# A nanobody against a SixA phosphatase family protein

Our target was a SixA phosphatase family protein from Flavihumibacter. The site combined a helical surface rich in small side chains with neighbouring loops that offered both greasy and polar groups. The binder was a nanobody of 116 residues.

The target sequence: MRQFFPFLILLSILSITSCTQKYFIVRHAEKAQPSDGIVMNTPNDPPLSAAGNQRALALKERLSAEKIDAIFSTNTVRTLSTAAGVAADKKLEVQQYAKVDSSLITKLRSQKGNVLIVGHSNTVDDLVNGLMGKEEFKDLPDTAYDNLFIVLVKGKRLTFLREKFGQPSQ

The starting nanobody: EVQLVESGGGLVQPGRSLTLSCAASGFLFEDNFVGWYRQAPGKQRELVAAIILIVTRYADSVKGRFTISRDNAKNSIYLQMNSLRPEDTALYYCAARSQETGKAYWGQGTQVTVSS

This is the structural model for those sequences.
Amino acid sequence: MRQFFPFLILLSILSITSCTQKYFIVRHAEKAQPSDGIVMNTPNDPPLSAAGNQRALALKERLSAEKIDAIFSTNTVRTLSTAAGVAADKKLEVQQYAKVDSSLITKLRSQKGNVLIVGHSNTVDDLVNGLMGKEEFKDLPDTAYDNLFIVLVKGKRLTFLREKFGQPSQ
Amino acid sequence: EVQLVESGGGLVQPGRSLTLSCAASGFLFEDNFVGWYRQAPGKQRELVAAIILIVTRYADSVKGRFTISRDNAKNSIYLQMNSLRPEDTALYYCAARSQETGKAYWGQGTQVTVSS
């Protein structure tokens, strides 16, 4: 009988190296309060607080080793400020969206690489659930700023992960 | 001591353009939140445009007409206002916020009046 050929072993190794696409989903970082100054007169579009700026920096550091290929955010100072460090580090434009609907989910699924999406406490569950195609969680408390939601896509398999980043939220 | 000094306001006809300027002393605009706010009589102060690192934010009412820019060498920001409308009439403020401390600074404002 002929000896075993090593080519089958190399082919098996190659088949397990398929890439994983990642969606990183966060709520905007902590917003300024009335006691913080400058934005007391614009309550509908507050900037980040000092704690929020530290959290935006922590997001940049957490994603520094990740290849990010697209960034999406709503058009508010606080969401754009949360994304800004990653955008600058990765030299990416921030693509803006208004609401989480089927059109947005389709656009997110059409992305070819890893994606950062910045949203709000009342929309990050819709982003995760829309990408997962099922209800993974409901509601994010108004005080929870330290959650990083990750949707992993490998072939047809979807995996939902939940991490903490930066300082614990207050 | 921090000072933000606006200039370039005035009376203009609808459809015309103006450029506002703001120079800072005692504070570097680079790497901080910088922007333009406006307040019309009887209204709340509102954000017009801001620069956050490389990201720009515009109010929906001014998108496509107004452009914010920063010149770090001159420690100045600008607001190019094209296709001005009567509803753009307001006192325009230069504003900045330290990314490190969160402390805010305001200019005294420059009046823009758009009228026939």

All structures and outcomes here were computed rather than measured, so real binding may differ. I number residues sequentially along each chain, without an antibody numbering scheme.

At the start, the binder's CDR2 laid Ile52, Leu53, Ile54 and Val55 along the target helix around Ala84, while its Arg57 formed a salt bridge with target Asp45. CDR1 set Phe33 against target Val77, and CDR3 reached target Ile38, Pro47 and Asn53.

## The CDR3 and CDR1 contacts

The variant p.Gln99Thr was predicted to bind more tightly than the starting design. In CDR3, glutamine had hydrogen-bonded to target Asn53 through both its backbone and its side chain. Threonine kept the backbone bond and simply rested against Asn53, which suggested that the side-chain bond was dispensable. This became the running best.

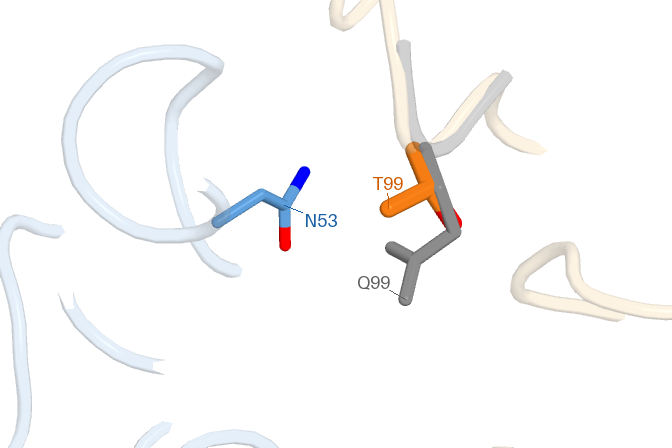
The p.Gln99Thr mutation beside target Asn53, with the old side chain in gray, the new one in orange and the target in blue. Only one of the repeated predictions is pictured each time, with dashes for its possible hydrogen bonds; the text goes by what most predictions agree on, which may be fewer bonds.

When the binder underwent p.Phe33Val, its complex was expected to form far less readily. The CDR1 phenylalanine had lain against target Met40 and Val77, whereas valine made no lasting contact. Valine was probably too short to reach that hydrophobic pair, and the running best kept Phe33.

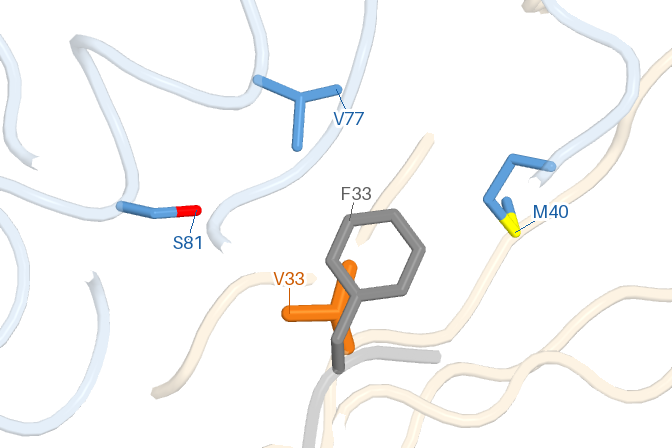
The p.Phe33Val mutation with target Met40, Val77 and Ser81.

It was p.Phe33Ser that came next, and its predicted binding was far weaker than that of the running best. The modelling gave no reliable placement, so I cannot describe new contacts. A small polar serine presumably could not replace the ring against target Met40 and Val77, and it was dropped.

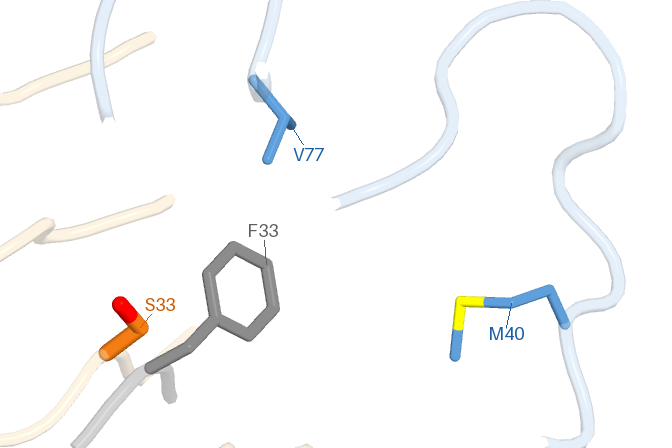
The p.Phe33Ser mutation with target Met40 and Val77.

Carrying p.Ala104Gly, the binder was predicted to bind better than the running best. This CDR3 alanine had touched target Met40, while glycine only grazed target Ile38, so the contacts did not explain the gain. Perhaps removing the methyl group gave the loop room or freedom to settle. Gly104 was carried forward with Thr99.

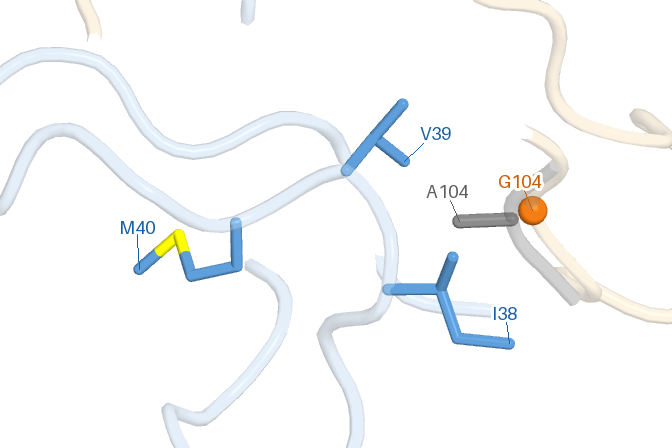
The p.Ala104Gly mutation with target Ile38, Val39 and Met40.

## The helical face and its surroundings

Consider p.Leu53Ile, which improved the computed binding. Both isomers sat in CDR2 against target Ala84. Elsewhere, binder Arg97 gained contact with target Ile38, while binder Thr99 lost its backbone bond and packing with target Asn53. That exchange offered no clear explanation, although isoleucine's earlier branch may have fitted the helix better. Ile53 joined the running best.

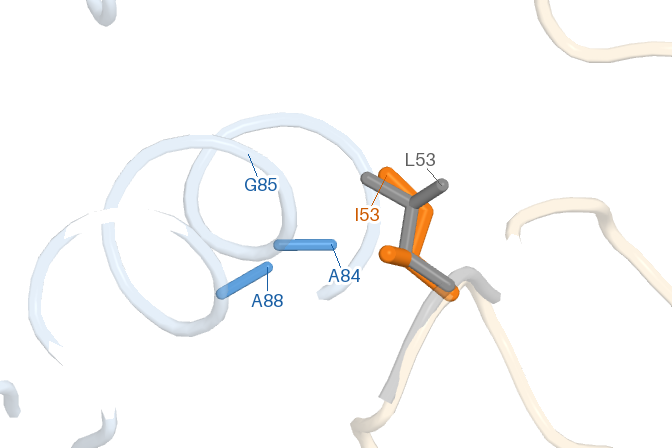
The p.Leu53Ile mutation with target Ala84, Gly85 and Ala88.

My read on p.Glu100Ala was no real difference in predicted affinity. Neither glutamate nor alanine made a persistent target contact from this CDR3 position, so the charge apparently mattered little. Glu100 stayed.

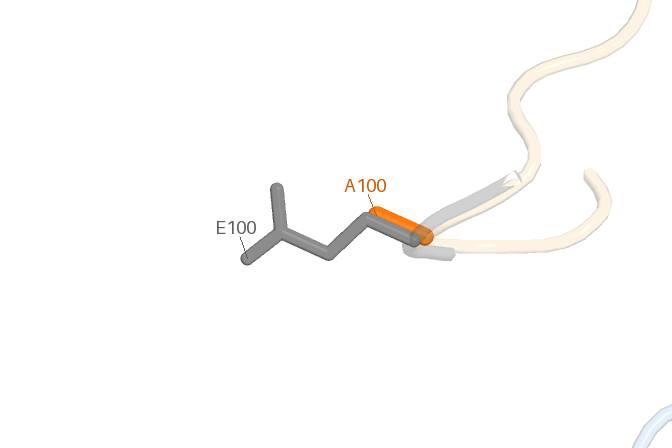
The p.Glu100Ala mutation, with no target residue near enough to be drawn.

The variant p.Phe33Leu was modelled as roughly on par with the running best. Leucine reached target Met40 and Val77 as the ring had, suggesting that hydrophobic reach mattered more than aromaticity. Around it, binder Arg57 gained a hydrogen bond to the backbone of target Asn75. Binder Arg97 traded its bond to the target backbone at Leu48 for bonds at Asp36 and Val39, and packing against target Ile38 and Thr42 was lost. The running best did not change.

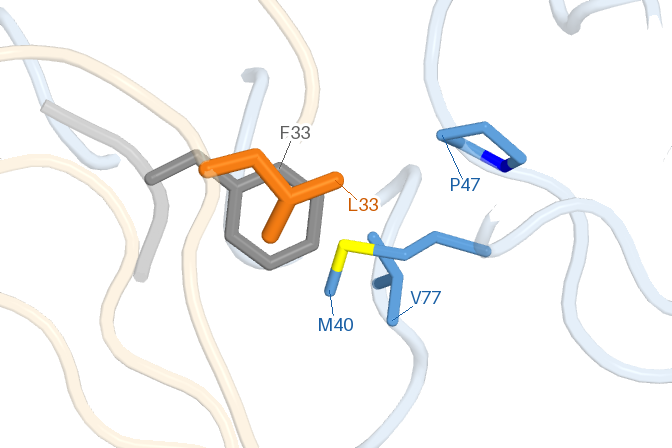
The p.Phe33Leu mutation with target Met40, Pro47 and Val77.

When the binder underwent p.Ile54Val, the complex was expected to form about as readily as before. Valine still covered target Ala87 and Ala88 from CDR2, and binder Arg57 picked up the bond to the backbone of target Asn75. The smaller branched side chain seemed sufficient for those alanines, but the running best retained Ile54.

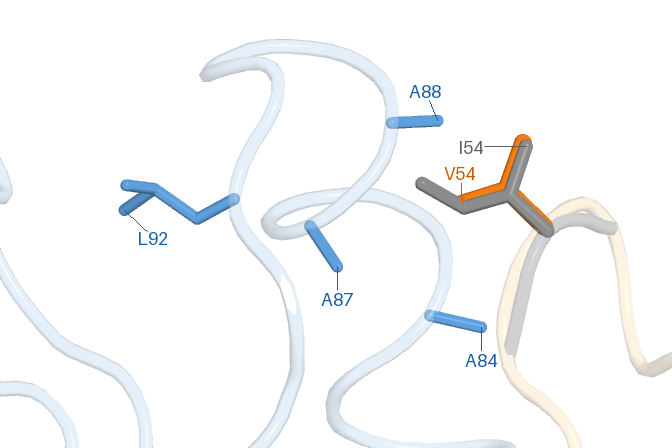
The p.Ile54Val mutation with target Ala84, Ala87, Ala88 and Leu92.

## Around target Met40 and Asn53

It was p.Phe33Leu + p.Thr99Leu that was assessed next, and its predicted binding was stronger than that of the running best. Binder Leu33 kept target Met40 but lost Val77. Binder Leu99 restored the backbone hydrogen bond to target Asn53, which threonine had by then only brushed. In CDR2, Ile52 shifted from target Val77 to Leu80 and Ala84, and binder Arg57 bonded to the backbone of target Asn75.

Because p.Phe33Leu alone had made little difference, I would infer that Leu99 supplied the gain, either by itself or in concert with Leu33. Both mutations were carried forward.

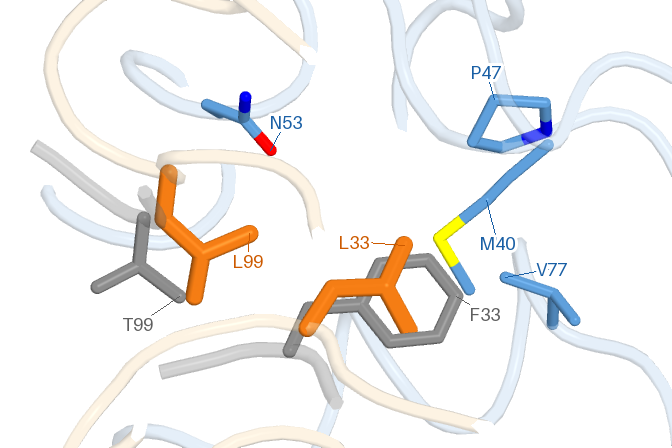
The p.Phe33Leu + p.Thr99Leu mutations with target Met40, Pro47, Asn53 and Val77.

Carrying p.Leu99Gln, the binder was predicted to bind worse than the running best. Glutamine kept the backbone bond to target Asn53 and also leaned against that residue. In the framework, however, Tyr37 lost its bond to the backbone of target Met40 and its contact with target Thr42, and binder Trp106 came away from Met40.

Glutamine had now ranked below both threonine and leucine, so a long polar side chain seemed a poorer match here, despite its contacts. Leu99 stayed.

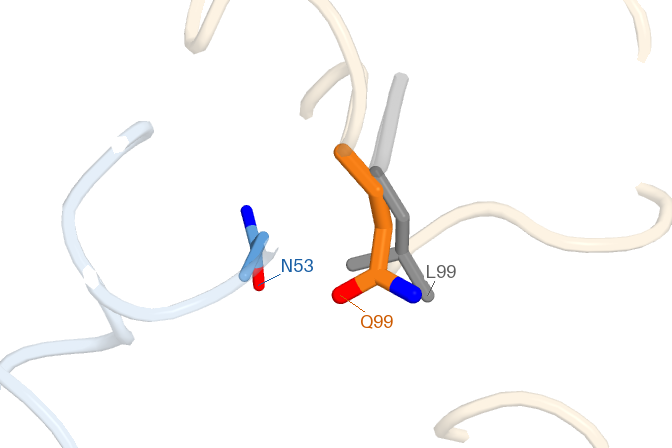
The p.Leu99Gln mutation with target Asn53.

## Along CDR2

Consider p.Arg57Lys, which left the computed binding about where it was. Lysine preserved the salt bridge to target Asp45, the bond to the Asn75 backbone and the packing on Asn75, Thr76 and Leu80. It and binder Ile52 also reached target Val77, while binder Tyr58, Lys63 and Trp106 lost contacts with target Asn75, Gln96 and Met40, respectively. Either long, positive side chain appeared to serve, and Arg57 remained.

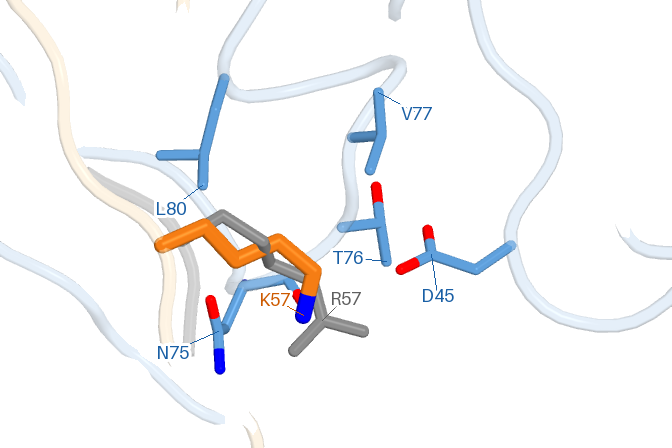
The p.Arg57Lys mutation with target Asp45, Asn75, Thr76, Val77 and Leu80.

My read on p.Thr56Ile was essentially unchanged predicted affinity. Threonine and isoleucine both merely skimmed target Leu80 and Gln96, so the added hydrophobic surface probably had little to bury itself against. The mutation was not kept.

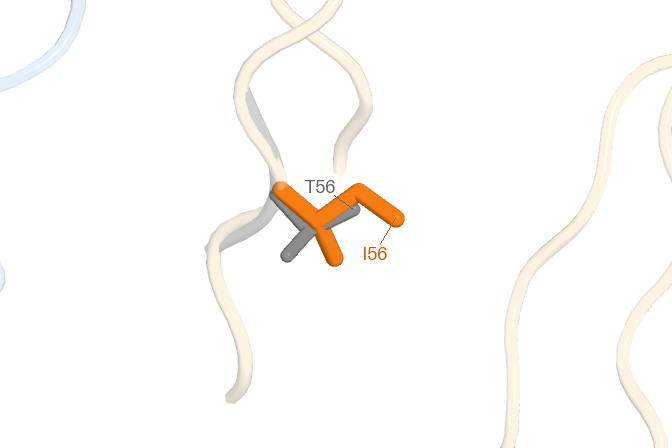
The p.Thr56Ile mutation, with no target residue within drawing distance.

The variant p.Ile53Phe came out level with the running best in modelled binding. The ring extended the contact from target Ala84 to Gly85 and Ala88. Binder Arg97 gained packing on target Val39 and Met40, but binder Ile52 lost target Leu80. This flat stretch of helix seemed to accept a larger side chain without rewarding it, and Ile53 stayed.

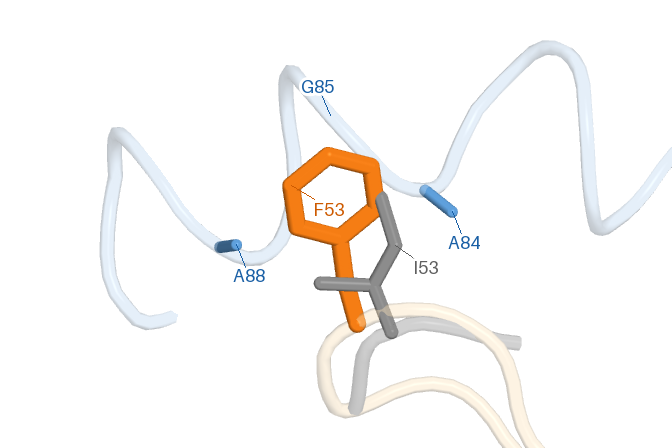
The p.Ile53Phe mutation with target Ala84, Gly85 and Ala88.

When the binder underwent p.Ile52Gln, its complex was expected to form far less readily. Isoleucine had nestled against target Leu80, Ser81 and Ala84. Glutamine kept the latter two and hydrogen-bonded to Ser81, but lost Leu80. Burying a polar amide probably cost more than that bond repaid, even with new packing by binder Ile53 on target Ala88 and binder Leu99 on target Asn53. Ile52 was retained.

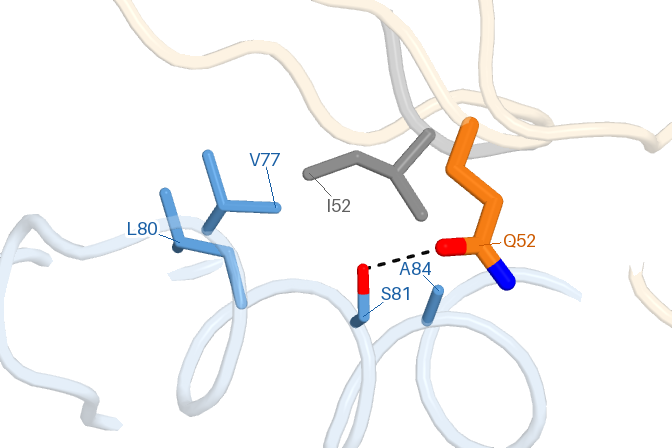
The p.Ile52Gln mutation with target Val77, Leu80, Ser81 and Ala84.

## CDR3 beside the target's Met40 loop

It was p.Gly104Arg that was assessed here, and its predicted binding was far weaker than that of the running best. Glycine had lightly touched target Val39, and arginine made only glancing contact with target Ile38, Met40 and Pro47. Meanwhile, binder Leu33 lost its packing on Met40, binder Tyr37 lost its bond to that residue's backbone, and binder Lys63 lost its bond to target Gln96.

With alanine also having ranked below glycine, a plausible reading was that a side chain here crowded the target loop. Gly104 stayed.

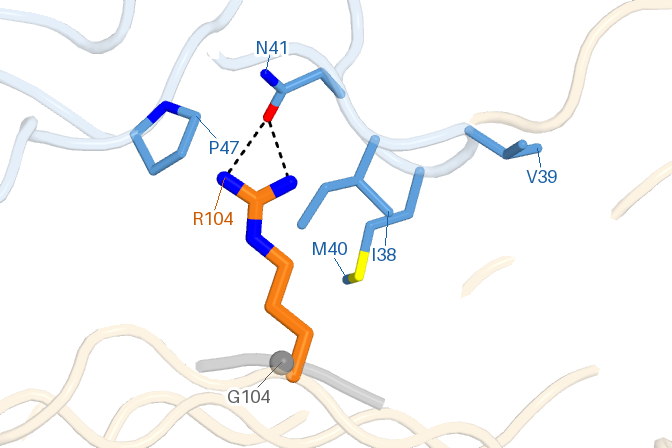
The p.Gly104Arg mutation with target Ile38, Val39, Met40, Asn41 and Pro47.

## The interface as a whole

The overall best design carried p.Phe33Leu + p.Leu53Ile + p.Gln99Leu + p.Ala104Gly. Its predicted binding ranked far above that of the start, and its interface was modelled with confidence.

Its sequence: EVQLVESGGGLVQPGRSLTLSCAASGFLFEDNLVGWYRQAPGKQRELVAAIIIIVTRYADSVKGRFTISRDNAKNSIYLQMNSLRPEDTALYYCAARSLETGKGYWGQGTQVTVSS

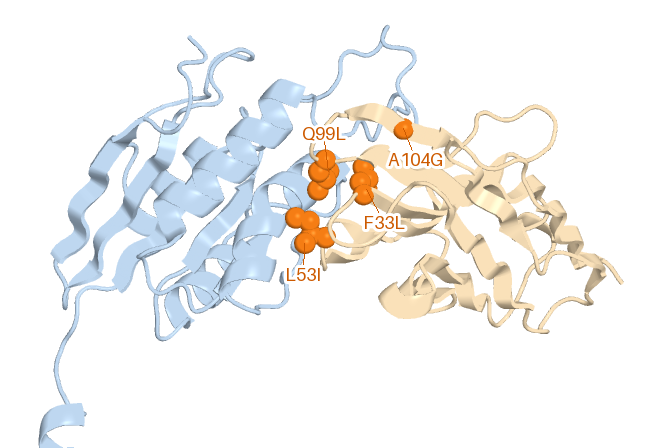
The whole final complex, with the target in pale blue, the binder in pale orange and the side chains that differ from the start as orange spheres.

So what did this target want? Against its helix from Leu80 to Ala88, the predictions favored a hydrophobic strip at binder positions 52 to 55. Isoleucine suited 52, isoleucine or phenylalanine suited 53, and isoleucine or valine suited 54. Opposite target Asp45, either arginine or lysine served at binder position 57.

Around target Met40, the predictions favored leucine or phenylalanine at binder position 33 and glycine at 104, with binder Tyr37, Arg97 and Trp106 also holding that loop, though these were never varied. Beside target Asn53, they favored leucine at binder position 99, whose backbone made the hydrogen bond.

The changes at peripheral binder positions 56 and 100 offered little. What the predictions argued against was a small residue at 33, glutamine at 52 or 99, and added bulk at 104.